# Fitting a nanobody to a helical face of GimC subunit beta

How do you grip a helical surface where greasy side chains sit among charged ones? A binder has to cover methionine and leucine while giving the neighbouring glutamates and arginine acceptable company. That is the problem posed by our target, archaeal GimC subunit beta.

Here is the target: MEENNLEKLTLDYQKVEEQLQALSMQREQFTAQKDELSHAKEQIEGSSGKIYSSVGGAIVEATKEAALEDINEKSELTDMRLTMLKKQIDELKKREQELREKVMSMVNGQKGK

And here is the starting nanobody: QVQLQESGGGLVQAGGSLRLSCTASGRTDGINSMGWFRQAPGKDREFVAAITWSGGTTDNAGSVKGRFTISRDNAKNTVYLQMNSLKPEDTAVYYCAALAQEGSSPPDTSSYWGQGTQVTVSS

Modelled complex:
């Protein structure tokens, strides 16, 4: 009976760890996207040549100002995604800790007998 | 400090439409983007849509693309989520979120959340 509860908690813990790993990979993906946008911003700010932009799969010439605005807009949207991933990760880490403590409590209670 | 208040949730039949509103109050001069997330019973909270405050650039989750439209009214500090062609799987609590740049040297980004509004889509 208590072994069924321990098995359930252990499976829940494993599921939370899998979720954390998946969210961490997404966070790395959006972090890399944010870094790419920052790099592109630096390249454009230092540019004296023509600037080209992708619009619906087509490459078109853009002004420096328009390209920087597009990068800033995309960066703000990426920040929204990263902020939510951080919140989701923090919540799952709390749940992971709670599950770990429950498992350890059940193991210690069994040993005390 | 930014407070967010959602409204417009309710019960609607499949195929129907709802418009959610979220109004920001308090120190709103630093808001750079706002958006919507949702959480169905037993599921993780998921991204729905976001909009930038300055340029109005939008991002929509694939599951709602073509059906949901996010828009903003900067003068009212309000974002809207127009939800069309609603399906039972859209049933969830919808949360408004805002990112705001706060402080000076260096500025810091803070996130804010509403209390949520229930949307229920019956078949």
């Amino acid at each position: 009976m208590e072994e069924n509860n321990l098995e359930k908690l252990t499976l829940d813990y494993q599921k939370v760890e899998e979720q954390l790993q998946a969210l961490s990979m997404q966070r790395e993906q959006f972090t890399a996207q944010k870094d790419e946008l920052s790099h592109a911003k630096e390249q454009i700010e230092g540019s004296s040549g023509k600037i080209y932009s992708s619009v619906g799969g087509a490459i078109v010439e853009a002004t420096k100002e328009a390209a920087l605005e597009d990068i800033n807009e995309k960066s703000e949207l990426t920040d929204m995604r990263l902020t939510m991933l951080k919140k989701q990760i923090d919540e799952l880490k709390k749940r992971e800790q709670e599950l770990r403590e429950k498992v350890m409590s059940m193991v210690n209670g069994q040993k005390g007998k | 400090q930014v407070q967010l208040q959602e409204s417009g949730g309710g019960l609607v039949q499949a195929g129907g439409s709802l418009r959610l509103s979220c109004t920001a109050s308090g120190r709103t001069d630093g808001i750079n983007s706002m958006g919507w997330f949702r959480q169905a019973p037993g599921k993780d909270r998921e991204f729905v849509a976001a909009i930038t405050w300055s340029g109005g650039t939008t991002d929509n989750a694939g599951s709602v693309k073509g059906r949901f439209t996010i828009s903003r009214d900067n003068a009212k500090n309000t974002v809207y989520l127009q939800m069309n062609s609603l399906k039972p799987e859209d049933t969830a609590v919808y949360y408004c979120a805002a990112l705001a740049q706060e402080g000076s040297s260096p500025p810091d980004t803070s996130s804010y959340w509403g209390q949520g509004t229930q949307v229920t889509v019956s078949s």

Numbering runs sequentially along each chain, not by an antibody scheme. All structures are computed, and every verdict on binding comes from a predicted interface, not a measurement.

At the outset, the binder's CDR2 loop meets target E73, L77 and R81, CDR1 meets E76, and CDR3 covers D79, M80 and T83. Framework residues reach Q19, R81, M84 and Q88. We compare each mutant with the reference, meaning the best design so far.

## 1. T52S

Next to the reference, the T52S mutant is predicted to bind equally well. In CDR2, threonine hydrogen-bonds to target E73 and lies against L77. Serine still touches E73, but bonds to E76 instead and lets go of L77, as does binder D59. The trade looks even, and T52 stays.

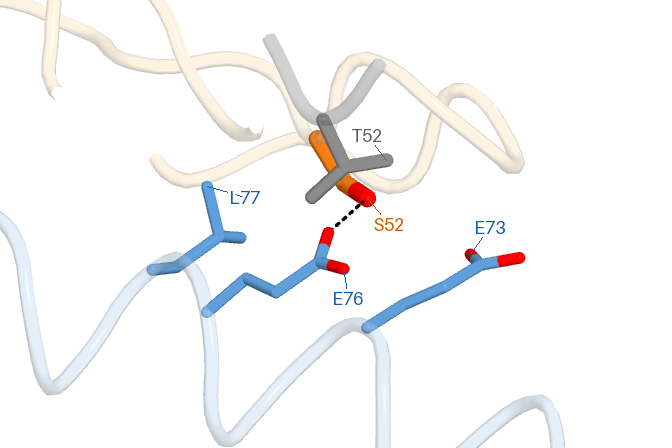
T52S (old side chain gray, new orange) beside target E73, E76 and L77 (blue). Only one of the repeated predictions is pictured each time, with dashes for its possible hydrogen bonds; the description keeps to bonds found in a majority of the models.

## 2. D59N

With D59N, the complex seems far more loosely bound in the prediction. This CDR2 aspartate rests against target L77 and forms a salt bridge with R81. Neutral asparagine yields no reliable binding arrangement. Losing the charge may contribute, though we have no trustworthy contacts to check. We keep D59.

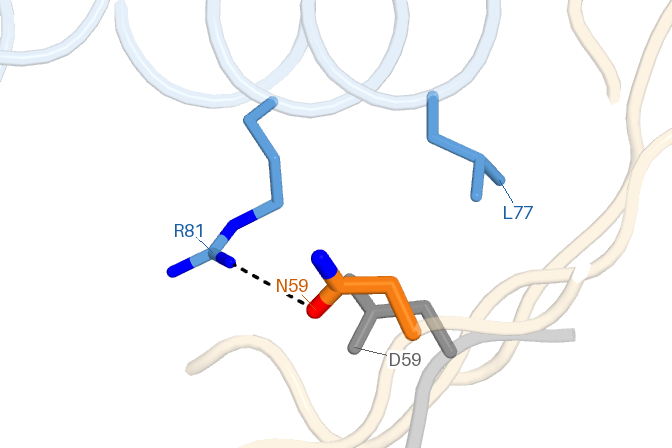
D59N with target L77 and R81.

## 3. N32K

For N32K, predicted affinity is higher than the reference's. Both asparagine and lysine lie against target E76 from CDR1. A positive charge plausibly suits this acidic patch, but no salt bridge appears, so that remains an inference. This mutant becomes the reference.

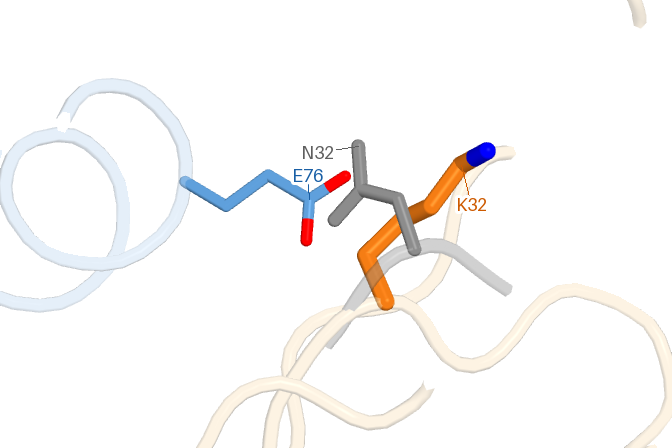
N32K beside target E76.

## 4. S33V, A100V, T109I

The expected effect of S33V, A100V and T109I on affinity is beneficial. In CDR1, serine only grazes target E76 and M80, whereas valine nestles against both. The two CDR3 positions make no lasting target contact before or after. Binder A97 gains M80, and D44 loses its hydrogen bond to Q19. Better nonpolar packing is a tempting explanation, but we cannot divide the credit. All three substitutions carry forward.

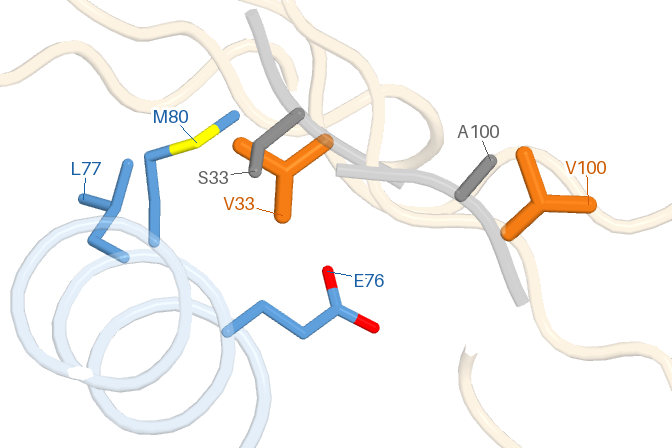
S33V and A100V with target E76, L77 and M80.

## 5. G56S

Against the reference, the G56S mutant is predicted to bind worse. Either residue merely brushes target E73, but neighbouring binder T57 loses its backbone hydrogen bond to that glutamate. Glycine may permit a CDR2 shape that other residues strain. G56 stays.

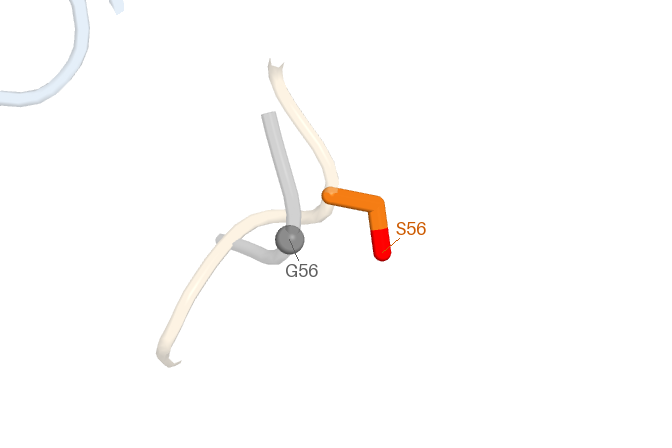
G56S, with no target residue close enough to draw.

## 6. T52D, S54A, G55I

With T52D, S54A and G55I, the modelled complex seems far more loosely bound, and no credible arrangement emerges. In the reference, T52 and the G55 backbone hydrogen-bond to target E73, while S54 skims it. Charge repulsion or a crowded CDR2 turn could be responsible. We keep none of these.

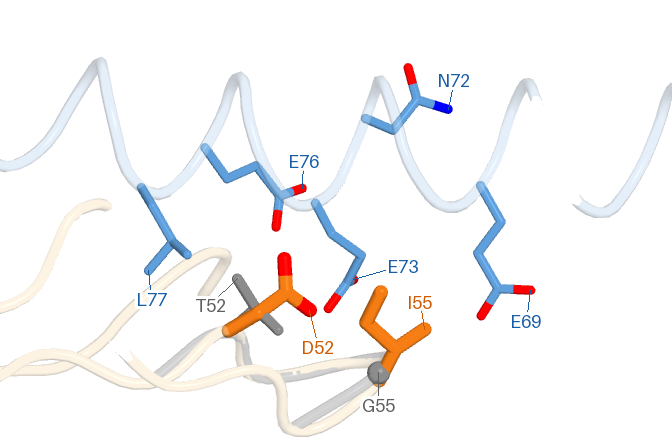
T52D and G55I, with the mutant laid onto the earlier pose, near target E73, E76 and L77.

## 7. V33I

V33I has far lower predicted affinity than the reference. Isoleucine keeps valine's contacts with target E76 and M80 and even adds L77, so the contacts don't explain the drop. Perhaps the extra carbon overfills a snug space. We retain valine.

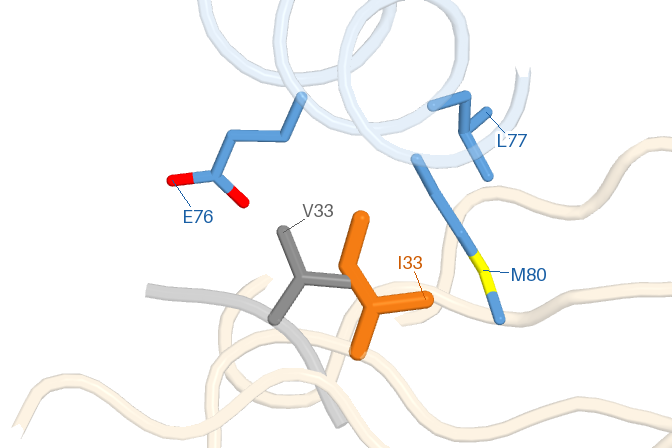
V33I among target E76, L77 and M80.

## 8. M34F, G56A, L99V

Together, M34F, G56A and L99V have a detrimental expected effect on affinity. Binder positions 34 and 56 remain marginal to the interface. In CDR3, the shorter valine keeps target M80 and T83 but exchanges D79 for M84. Binder S54 and D44 gain hydrogen bonds, while G55 loses its bond to E73 and framework contacts with M80 and M84 fall away. No single culprit stands out, and the reference holds.

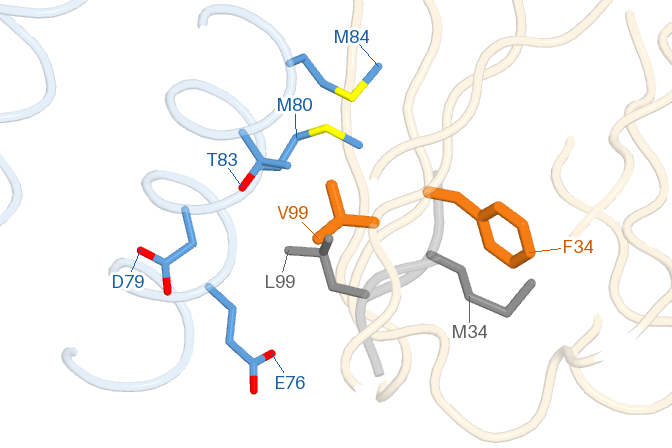
L99V and M34F with target D79, M80, T83 and M84.

## 9. S111N

The S111N mutant is predicted to bind about as well as the reference. This CDR3 serine hardly reaches target T83, whereas the longer asparagine hydrogen-bonds to it. Binder A97 loses M80, however, which may offset the gain. We do not adopt it.

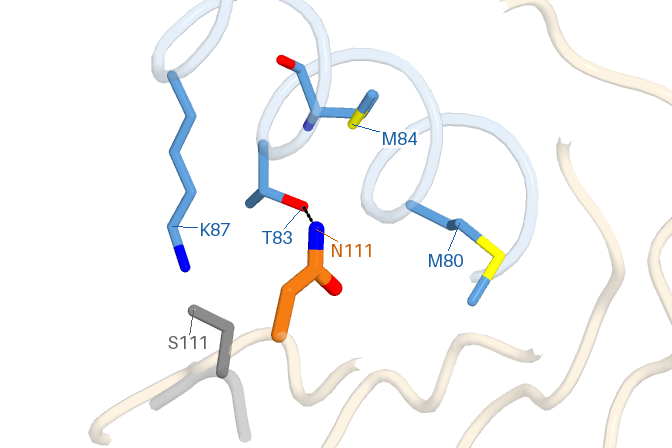
S111N near target M80, T83, M84 and K87.

## 10. T52D

With T52D alone, the computed complex seems far more loosely bound. The binder sits differently: position 52 leaves target E73 and L77, forming a salt bridge with R81 and a hydrogen bond with Q88. Repulsion between aspartate and E73 probably disfavors the original placement, and the new bonds do not compensate. We keep threonine.

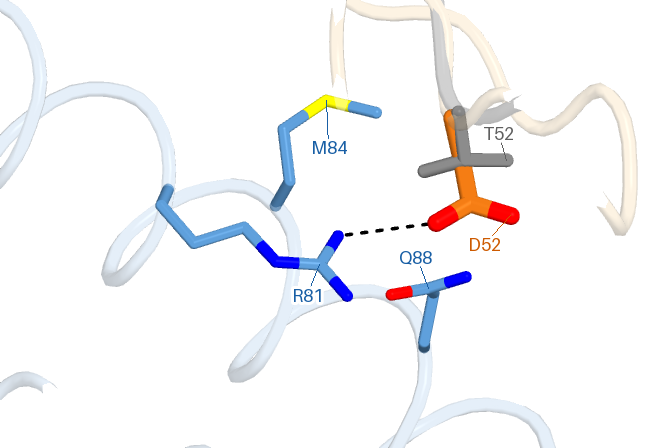
T52D, with the old binder laid onto the new pose, near target R81, M84 and Q88.

## 11. T52A

For T52A, predicted affinity is similar to the reference's. Alanine cannot hydrogen-bond to target E73 through its side chain, but still touches E73 and L77, and binder S54 picks up a bond to E73. Being small and uncharged seems to matter more here than having a hydroxyl. The reference is unchanged.

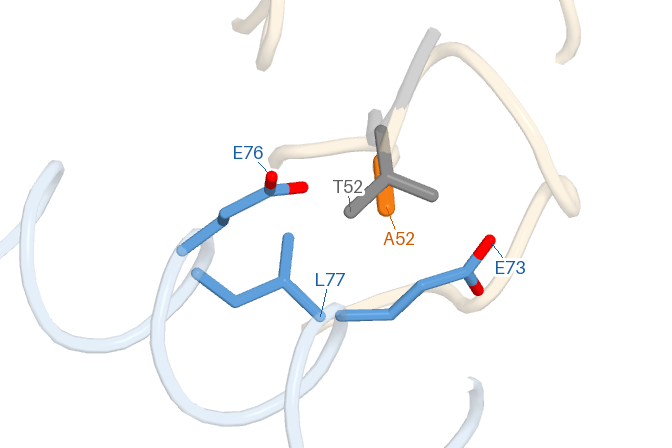
T52A beside target E73, E76 and L77.

## 12. S111G

We expect a beneficial effect on affinity from S111G. Serine's faint contact with target T83 gives way to a backbone hydrogen bond with K87, perhaps because glycine lets CDR3 settle differently. Binder W113 gains Q88, and D44 rests against Q19.

Notice the costs: binder F37 leaves M80, R45 leaves M84, and D59 loses its salt bridge to R81. That bridge alone therefore may not explain the D59N result. This mutant becomes the reference.

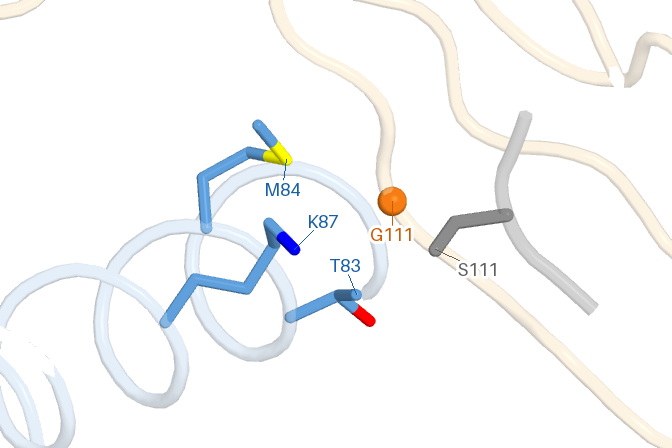
S111G near target T83, M84 and K87.

## 13. Y112F

Next to the reference, the Y112F mutant should bind equally well, according to the prediction. Both CDR3 rings only graze target M84, so the hydroxyl appears to contribute little. Tyrosine stays.

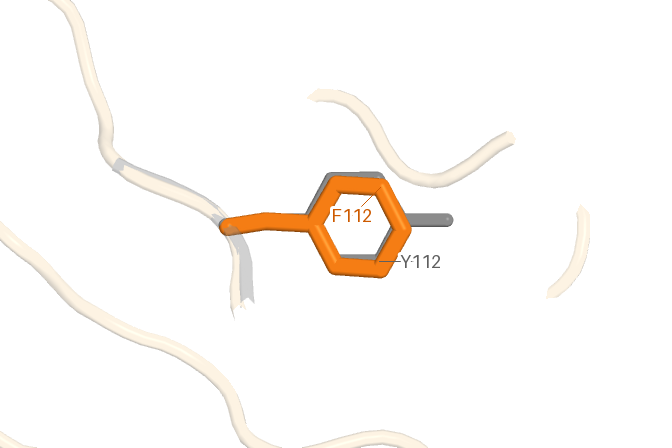
Y112F, with no target residue near enough to show.

## 14. V33T, S105D, G111A

With V33T, S105D and G111A, the predicted complex seems more loosely bound. Threonine keeps valine's contacts with target E76 and M80 but is more polar. Binder position 105 has no persistent contact either way. Alanine at 111 touches M84 and gives up the backbone bond to K87. Binder A97 loses M80, despite gains at D44 and W113. Either the added polarity or the lost bond could matter, and we discard all three.

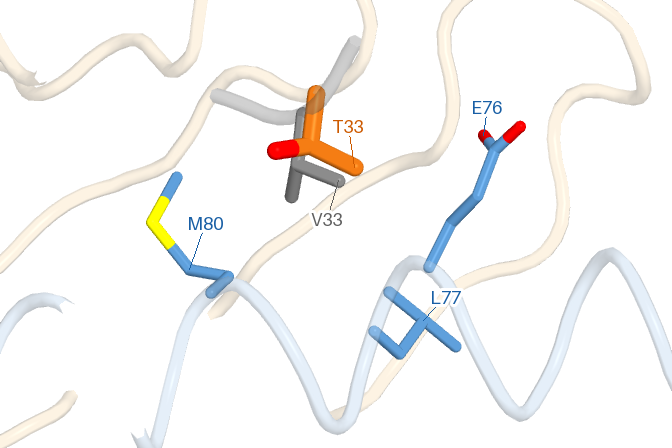
V33T beside target E76, L77 and M80.

## 15. L99I

The L99I mutant's computed affinity is similar to the reference's. Both isomers cover target D79, M80 and T83, suggesting that this CDR3 position tolerates different branching at the same size. We stay with leucine.

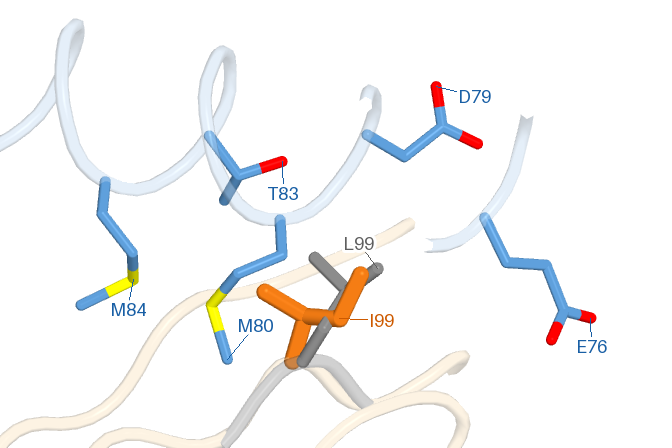
L99I against target D79, M80 and T83.

## 16. L99F

The predicted effect of L99F on affinity is detrimental. The ring keeps target M80 and reaches M84, but abandons D79 and T83. Binder G111 loses its bond to K87, and A97 loses M80. Although binder V33 and F47 gain contacts and D59 regains its salt bridge, the bulkier residue seems to unsettle CDR3. Leucine remains.

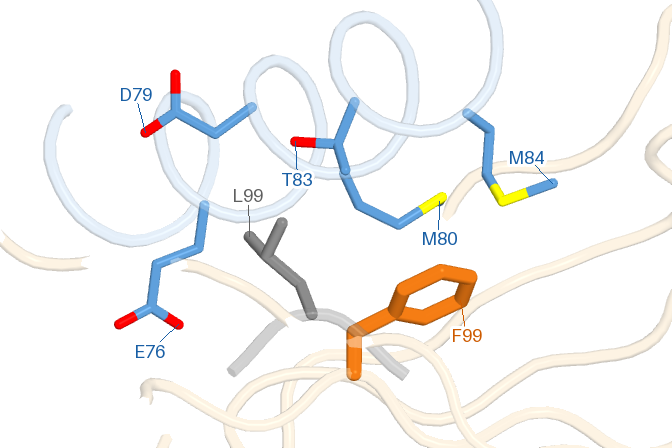
L99F with target D79, M80, T83 and M84.

## 17. V33S, G35S, G56Y

Compared with the reference, the mutant carrying V33S, G35S and G56Y is predicted to bind worse. Binder position 33 loosens its hold on target E76 and M80, while serine at 35 moves against M80. Tyrosine only skims E73, and both binder G55 and T57 lose their backbone bonds to it, although S54 gains a bond. This echoes the other replacements of G56 without isolating the cause. None carries forward.

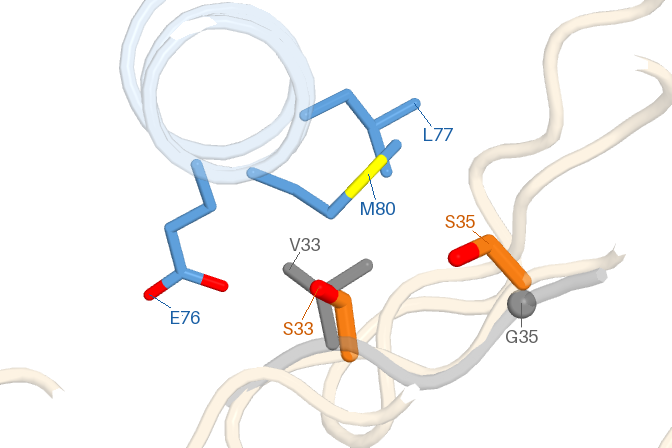
V33S and G35S near target E76, L77 and M80.

## 18. G35N, S54V, L99I

With G35N, S54V and L99I, the modelled complex seems far more loosely bound, with no dependable placement. In the reference, G35 lightly touches target M80, S54 brushes E73, and L99 covers D79, M80 and T83. Because L99I alone is tolerated, suspicion falls on the other two substitutions or the combination. The reference stands.

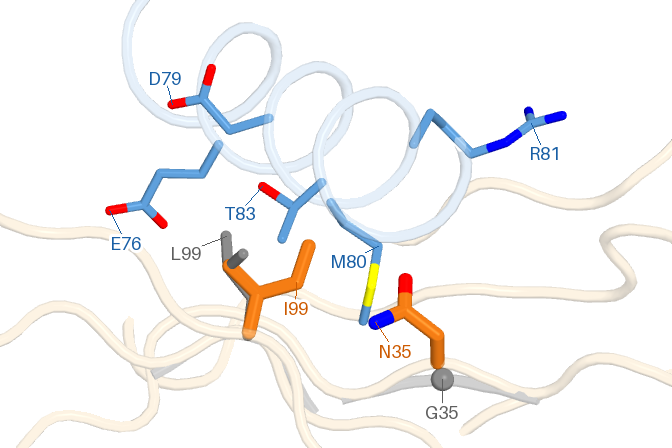
L99I and G35N, with the mutant laid onto the earlier pose, near target D79, M80 and T83.

## What this target wants

The best design comes from mutant 12 and carries N32K, S33V, A100V, T109I and S111G. It has a confidently modelled interface and is predicted to bind far better than the start.

Its sequence is: QVQLQESGGGLVQAGGSLRLSCTASGRTDGIKVMGWFRQAPGKDREFVAAITWSGGTTDNAGSVKGRFTISRDNAKNTVYLQMNSLKPEDTAVYYCAALVQEGSSPPDISGYWGQGTQVTVSS

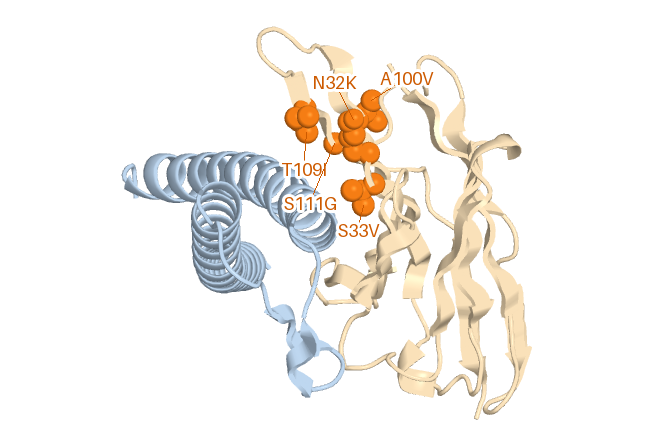
The final complex, with the target pale blue, the binder pale orange and side chains that differ from the start as orange spheres.

The predictions favor closely fitted nonpolar cover for the target's methionines. Binder V33, A97 and leucine or isoleucine at 99 surround M80, while framework F37 and W113 cover M84, and F47 lies against R81.

Around that core, they favor hydrogen bonds from binder G55 and T57 to target E73, from G111 to K87, and from R45 to Q88, largely through the backbone. They prefer a small uncharged residue at binder position 52, glycine at 56 and 111, and aspartate over asparagine at 59. Lysine is favored at 32, although it is not among the final design's main contacts.

What they disfavor is aspartate at 52 facing the target's E73, replacing the glycine at 56, and extra bulk such as isoleucine at 33 or phenylalanine at 99. On this surface, an added contact does not by itself mean tighter predicted binding.